Redesigning a minibinder against a Prevotellaceae diphosphokinase

The target, 2-amino-4-hydroxy-6-hydroxymethyldihydropteridine diphosphokinase from Prevotellaceae, has the sequence MMHSVIISLASNHDAKQNLNEARRCLAQIFSNVKYSNELLTDPINAKRKDKYLNQLAQFESAFDAEQINSRLKAVEQQIGRTDEDRQQGIVRIDLDLLQHDEQRYHLKDWERPYVQKLLPEL

The starting design, a 90-residue minibinder, has the sequence SEEEKKRNEAILAALVKLAKTLAKTMEEVKSSGKLKKMLGPLKEGFVATQNAMDAAAEASKDPEFRKRVAKVQRDFIANYLKYVKEAEQQ

In silico complex, binder last:
């Protein structure tokens, strides 16, 4: 059974390169991924002043939410996500499942202006 | 049950061995300079291995076993993606 999926991509470090790499990885795992434009945003976290580059993606998949999350974590692992980066506020790549069919995740993210701005582009 | 735990450990060991075998094959193909040419067959092996891991996790209600399979699977996927990147950079 095919499910409708929405994910977010975010990076505040080498963001163009890391978002591009994330898209390449996602194409190996999921089919026909449709992307919004990239949007530069101010950080919410006061620890760092680096801007984020944000993007949304939509695709269909037979995977359930747990399987999708596992694959998103694998892509994050491949691109690089260390404890040192986390402590320094460096986000090379952050991939979040926002919606799987009618089930939403990361509900506060749905309230962010960038999500509302980019969602119509899908 | 002790019998279920033994079966889960055997299944997990088999999945780890399968993942290691594919990783070794990808490294040998890379060393021979054929990685880009062989991506098709390697992807078939990757998909089959993924199916086996998904099936193993779905067959068990043991949360700890499912977590361990997920960890093996994440590492396996990340490693496969590394080789795909290397092939595309050629």
């Amino acid at each position: 059974m095919m499910h409708s999926v929405i994910i977010s991509l975010a990076s505040n470090h080498d963001a163009k390169q890391n978002l591009n790499e994330a898209r390449r990885c996602l194409a190996q795992i999921f089919s026909n991924v449709k992307y919004s434009n990239e949007l530069l945003t101010d950080p919410i976290n006061a620890k760092r002043k680096d801007k984020y580059l944000n993007q949304l993606a939509q695709f269909e998949s037979a995977f359930d939410a747990e399987q999708i999350n596992s694959r998103l974590k694998a892509v994050e692992q491949q691109i690089g996500r260390t404890d040192e980066d986390r402590q320094q506020g460096i986000v090379r790549i952050d991939l979040d499942l926002l919606q799987h069919d009618e089930q939403r995740y990361h509900l506060k993210d749905w309230e962010r202006p960038y999500v509302q701005k980019l969602l119509p582009e899908l | 049950s002790e019998e279920e735990k033994k079966r889960n450990e055997a299944i997990l060991a088999a999945l780890v061995k399968l993942a290691k075998t594919l990783a070794k094959t990808m490294e040998e193909v890379k060393s021979s300079g054929k990685l880009k040419k062989m991506l098709g067959p390697l992807k078939e092996g990757f998909v089959a291995t993924q199916n086996a891991m998904d099936a193993a996790a779905e067959a068990s209600k043991d949360p700890e076993f499912r977590k361990r399979v997920a960890k093996v699977q994440r590492d396996f996927i990340a490693n496969y993606l590394k080789y795909v990147k290397e092939a595309e950079q050629q």

The site is mostly helical, with target residues between E21 and I29 on one side and between F63 and Q78 on the other. The binder covers it with its second helix, which carries D54 and E58, and its third, which supplies the contacts from R66 to E88. All structures and binding effects here are computed rather than measured, and may be mistaken. Each mutant is made from, and compared with, the current lead, initially the starting design.

The first mutant combines D54N and R74Y. Binder D54 forms a salt bridge with target R71, and binder R74 rests against target K73. Predicted affinity decreases sharply, and no reliable bound structure emerges. Asparagine lacks the charge for the bridge, and tyrosine may be too bulky, but their effects cannot be separated.

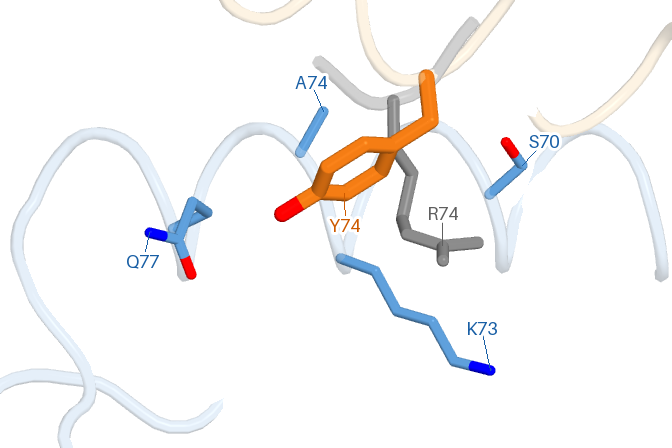
R74Y near target S70, K73, A74 and Q77, with the old side chain gray, the new one orange and target residues blue. Each close-up shows one of several predicted models, with close polar atoms joined by dashes; the text counts only contacts that most of the models share.

Next come R74F, D75Y, K82Y and K85Y. The original residues respectively lie against target K73, hydrogen-bond to Q77, graze Q78 and lean on E21. This mutant ranks far lower and cannot be placed with confidence. Four aromatic rings may be a poor match for these polar partners.

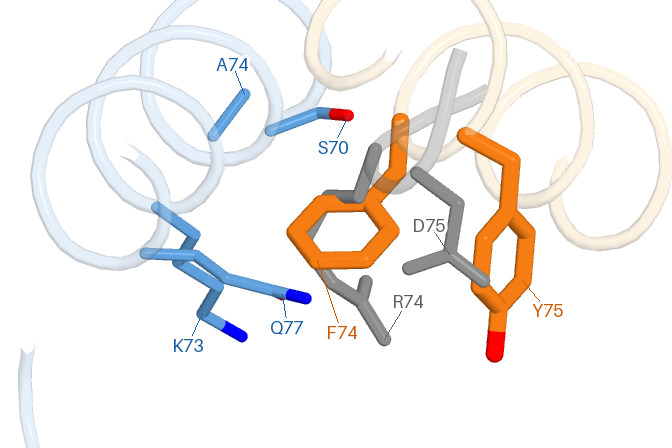
R74F and D75Y near target S70, K73, A74 and Q77.

Another mutant carries E58Q, Q73A, R74K and V84A. Binder E58 hydrogen-bonds to target Q67, Q73 brushes target S70 and R71, and R74 and V84 meet target K73 and Q28. It is predicted to bind much more weakly. The new Q58 only skims target Q67 and A73 has no lasting partner, while K74 adds contact with target A74. New hydrogen bonds appear elsewhere, so the contacts do not explain so large a drop.

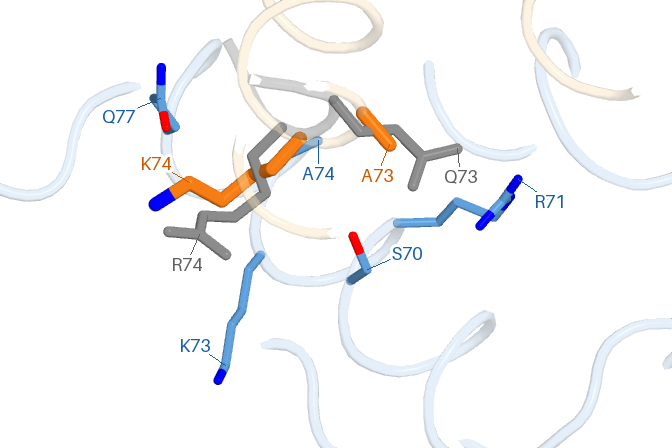
R74K and Q73A near target S70, R71, K73, A74 and Q77.

D75Q and A78K alter the hydrogen-bond partner of target Q77 and an alanine nestled against target Q77 and Q78. The pair is predicted to be harmful. Binder K78 keeps both neighbors, but Q75 loses the bond, and binder R74 sits close to the likewise positive target K73. The lost bond and the repulsion may both contribute.

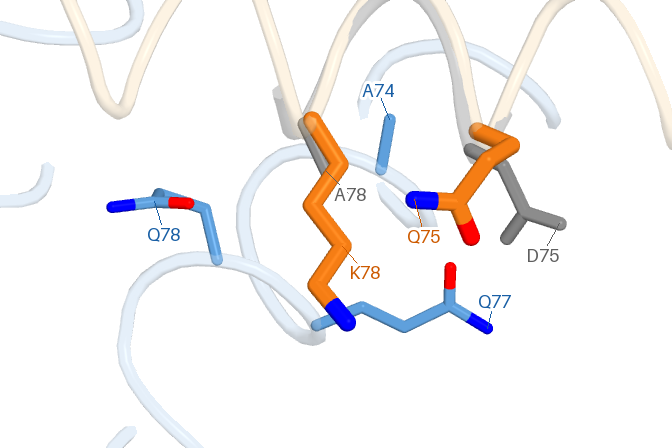
A78K and D75Q near target A74, Q77 and Q78.

Q50L, R66K, R74E and A78V are tried together. Binder Q50 grazes target R71 and R66 pairs with target E66, while R74 and A78 sit against target K73 and Q77/Q78. Predicted affinity decreases. The new E74 bonds to target S70 and K73, and V78 lies on target A74 and Q78. However, K66 loses its salt bridge and binder D75 its hydrogen bond, which may outweigh the gains.

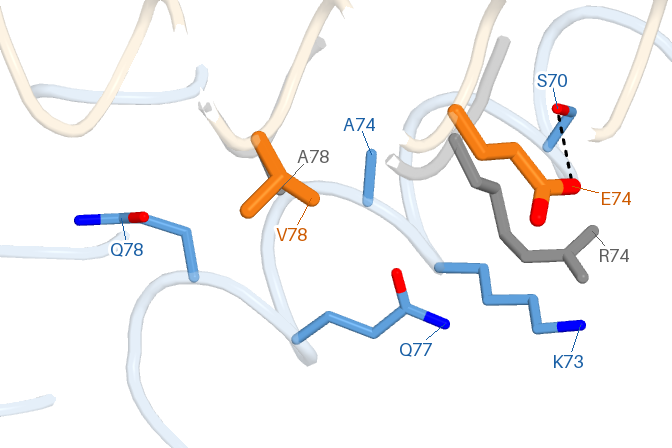
R74E and A78V near target S70, K73, A74, Q77 and Q78.

A related mutant has Q50L, E58K, R74M and A78T, at positions facing target R71, Q67, K73 and Q77/Q78. It ranks much lower. Binder K58 gives up the hydrogen bond to target Q67, yet L50 settles against target R71, M74 spans target K73, A74 and Q77, and T78 hydrogen-bonds to target Q77 and the A74 backbone. Added contacts evidently do not guarantee a better prediction.

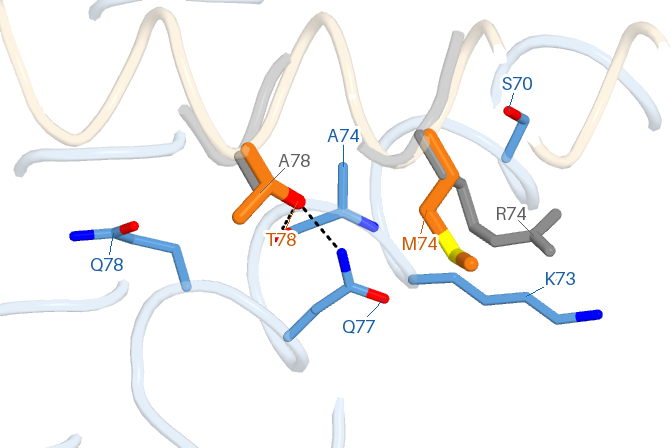
R74M and A78T near target S70, K73, A74, Q77 and Q78.

R74F, D75E, K82R and K85Y revisit the residues touching target K73, Q77, Q78 and E21. Predicted affinity falls steeply, with no dependable binding position. Keeping the charges at binder positions 75 and 82 is not enough, which casts suspicion on the rings at 74 and 85.

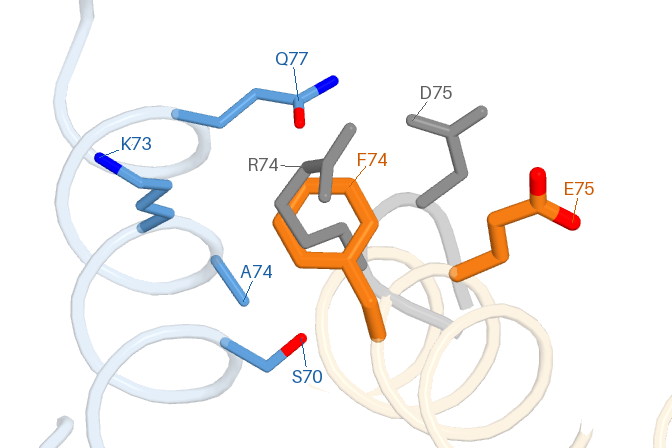
R74F and D75E near target S70, K73, A74 and Q77.

Now consider K43T, D54S, L81I and K82H. Binder K43 and K82 lightly touch target Q28 and Q78, D54 pairs with target R71, and L81 sits among target C25, Q28, V75 and Q78. The set is predicted to be very harmful, and the docking is uncertain. Losing the salt bridge or reshaping the leucine could be responsible.

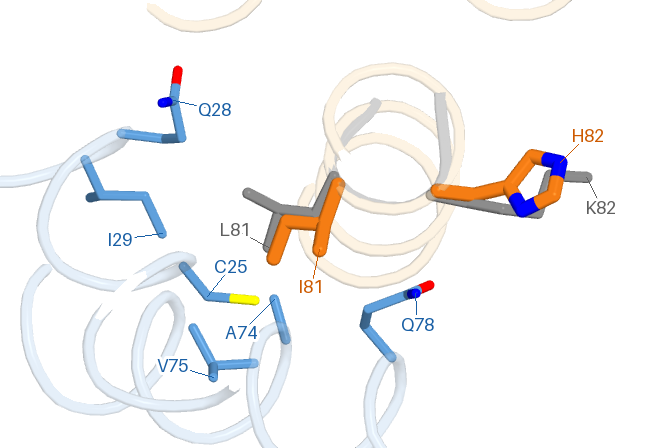
L81I and K82H, superimposed on the earlier design's pose, near target C25, Q28, I29, A74, V75 and Q78.

R74K and V84A are then tested by themselves, shortening the side chains against target K73 and Q28. This mutant is predicted to bind far more weakly. Both contacts survive, and binder Y80 gains a hydrogen bond to target Q28. Lysine beside target K73 may be unfavorable, but arginine is also positive, and the cause remains unclear.

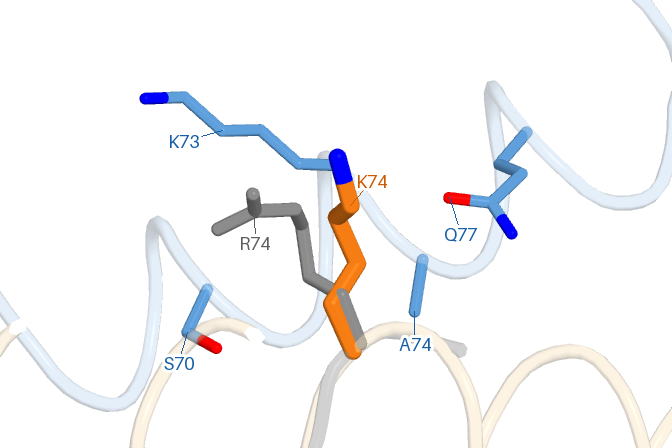
R74K near target S70, K73, A74 and Q77.

Q50E and E58K change the glutamine at the edge of target R71 and the glutamate bonded to target Q67. Predicted affinity increases, and this mutant becomes the current lead. Binder E50 lies along target R71 and forms a second salt bridge to it. K58 only brushes target D64 and Q67, but binder D54 takes over the bond to Q67. Since E58K also appeared in a much lower-ranked mutant, the new bridge is the likelier source of the gain.

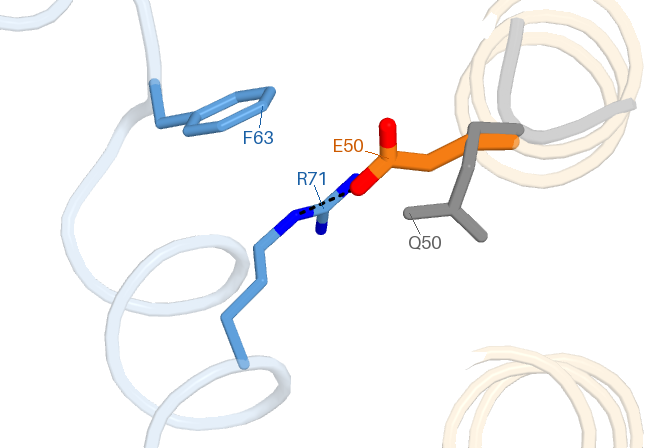
Q50E near target F63 and R71.

On this background, K82Q and E88W replace a lysine skimming target Q78 and a glutamate paired with target R24. The pair is predicted to be harmless but no help, and is not kept. Binder Q82 hydrogen-bonds to target Q78, while W88 loses the bridge and just reaches target Q28. The effects may cancel, or both may be small.

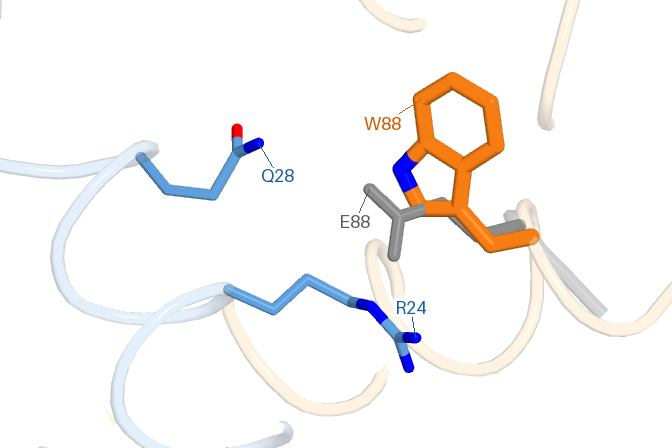
E88W near target R24 and Q28.

K58N, D75E, I77M and K85V affect a light contact with target D64 and Q67, the bond to Q77, and packing against A74 and E21. The mutant ranks far lower and has no trustworthy placement. A longer acid at binder position 75 may miss its partner, though any of the changes could contribute.

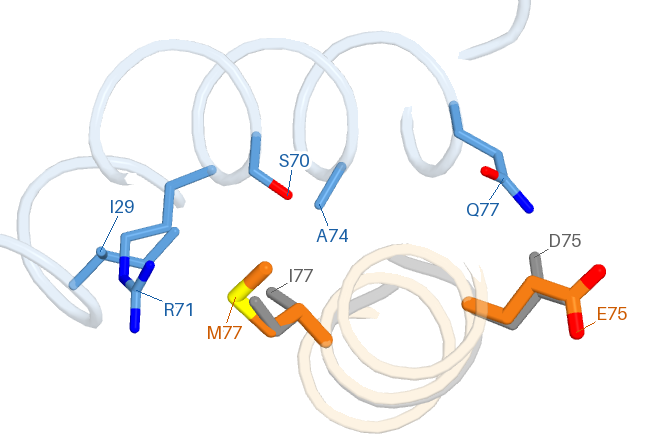
I77M and D75E near target I29, S70, R71, A74 and Q77.

D54N is next paired with R74F. Binder D54 now engages both target Q67 and R71, and R74 still lies against target K73. Predicted affinity decreases greatly, leaving the complex ill defined. The added acid at binder position 50 apparently cannot rescue a neutral residue at 54 combined with a ring at 74.

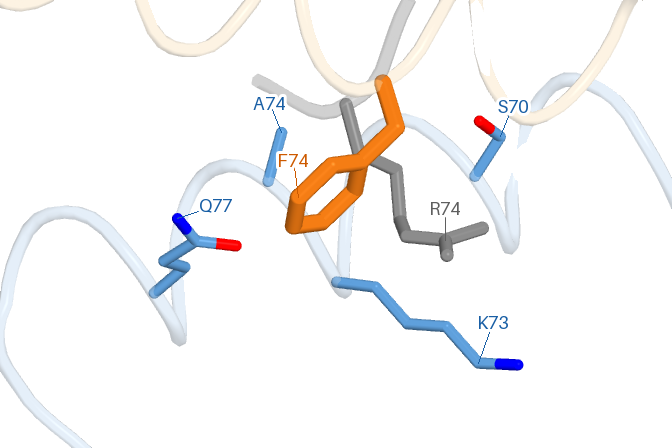
R74F near target S70, K73, A74 and Q77.

Q73N and L81V shorten a glutamine grazing target S70 and R71 and the leucine among target C25, Q28, V75 and Q78. Binding is predicted to be much weaker, with no credible bound arrangement. Because the glutamine contributes little contact, valine's shorter reach is the likelier cause.

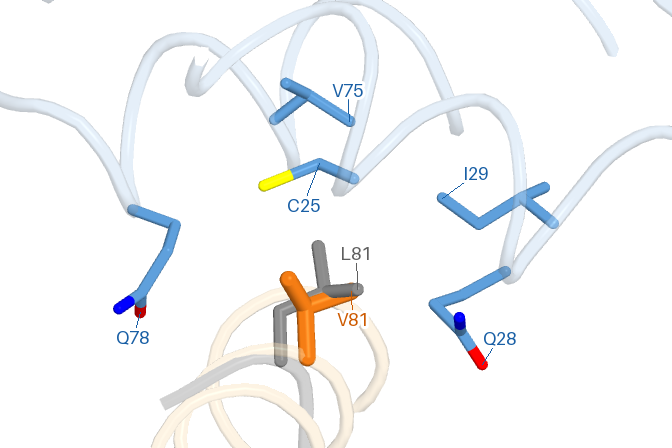
L81V near target C25, Q28, I29, V75 and Q78.

E50K and R74F change the residues paired with target R71 and resting on target K73. Together they are predicted to be strongly harmful, and the binder's position is unresolved. Lysine would be expected to repel target R71, and the ring at binder position 74 is again suspect.

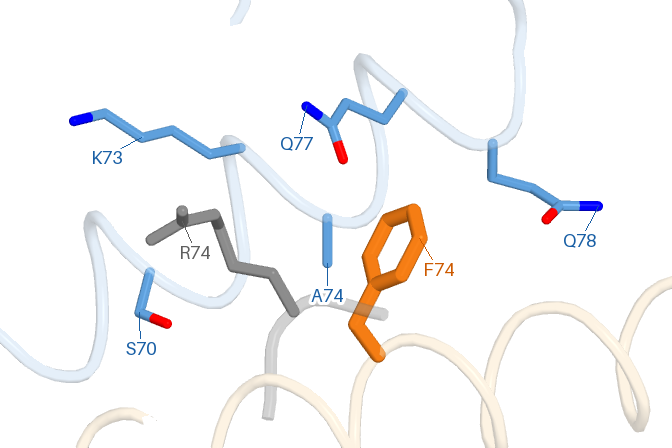
R74F near target S70, K73, A74, Q77 and Q78.

Another mutant combines K58Q, Q73D, L81S and V84Q. The first two positions brush target D64/Q67 and S70/R71, while L81 and V84 cover the patch around target Q28. It ranks much lower, without a convincing complex. Polar replacements probably give up the hydrophobic packing against target C25 and V75.

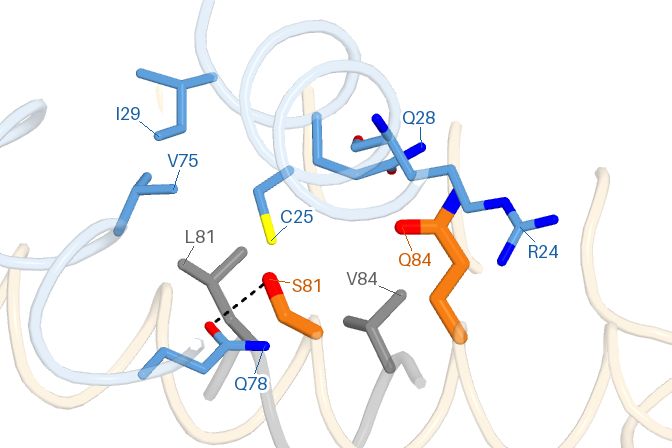
L81S and V84Q near target R24, C25, Q28, I29, V75 and Q78.

A70E, R74V, V84A and E88R follow. Binder A70 grazes target S70, R74 and V84 meet target K73 and Q28, and E88 pairs with target R24. The mutant is predicted to bind more tightly and becomes the current lead, retaining E50 and K58. Binder E70 hydrogen-bonds to target S70 and forms a salt bridge with K73, while V74 fits against target S70, K73 and A74. Binder R88 pairs with target E21, despite lying against the positive R24, and K43, Y80 and A84 all engage target Q28. Offering target K73 an acid and removing its positive neighbor plausibly helps, but no change is isolated.

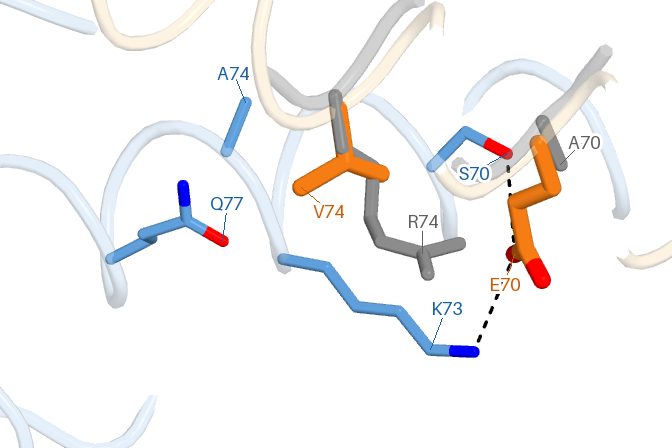
R74V and A70E near target S70, K73, A74 and Q77.

R66I, Q73Y, I77L and R88L replace the salt-bridge partners of target E66 and E21, the glutamine near target S70 and R71, and an isoleucine against target R71 and A74. Predicted affinity decreases, so the current lead stands. Binder Y73 hydrogen-bonds to target R71 and L77 reaches target I29, but both bridges disappear and binder K43, E50 and D54 each lose a contact. The extra packing probably cannot repay these losses.

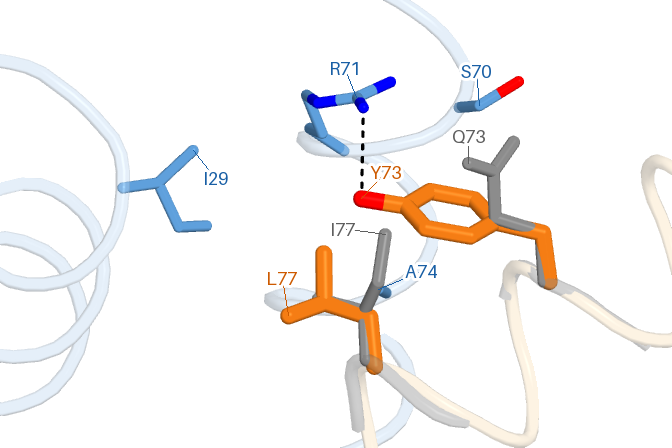
I77L and Q73Y near target I29, S70, R71 and A74.

The best design therefore carries Q50E, E58K, A70E, R74V, V84A and E88R. It ranks far higher than the start and has a confidently predicted interface, in which binder K58 now also pairs with target D64 and hydrogen-bonds to Q67. Its sequence is SEEEKKRNEAILAALVKLAKTLAKTMEEVKSSGKLKKMLGPLKEGFVATENAMDAAAKASKDPEFRKRVEKVQVDFIANYLKYAKEARQQ

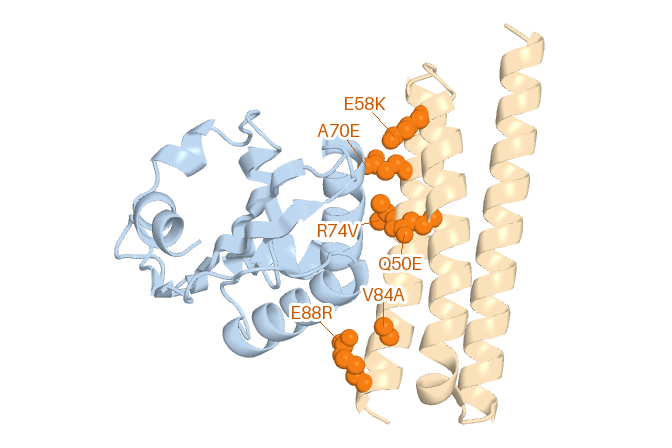
The final complex, with the target pale blue, the binder pale orange and side chains that differ from the start as orange spheres.

For this target, the predictions favor matched charges around a small hydrophobic patch. Acids at binder positions 50 and 54 hold target R71, and an acid at 70 meets target K73. Basic residues at binder positions 58, 66 and 88 pair with target D64, E66 and E21, although 88 appears tolerant of change. Binder D75 bonds to target Q77, and K43 and Y80 to target Q28. The favored nonpolar residues are leucine at 81, against target C25, I29 and V75, isoleucine at 77, and compact side chains at 74 and 78, with alanine sufficient at 84.

The predictions argue against aromatic rings at binder position 74, a positive charge at 50, and replacing D54, R66, D75 or L81. Every mutant carried several changes, so these preferences are inferred from combinations.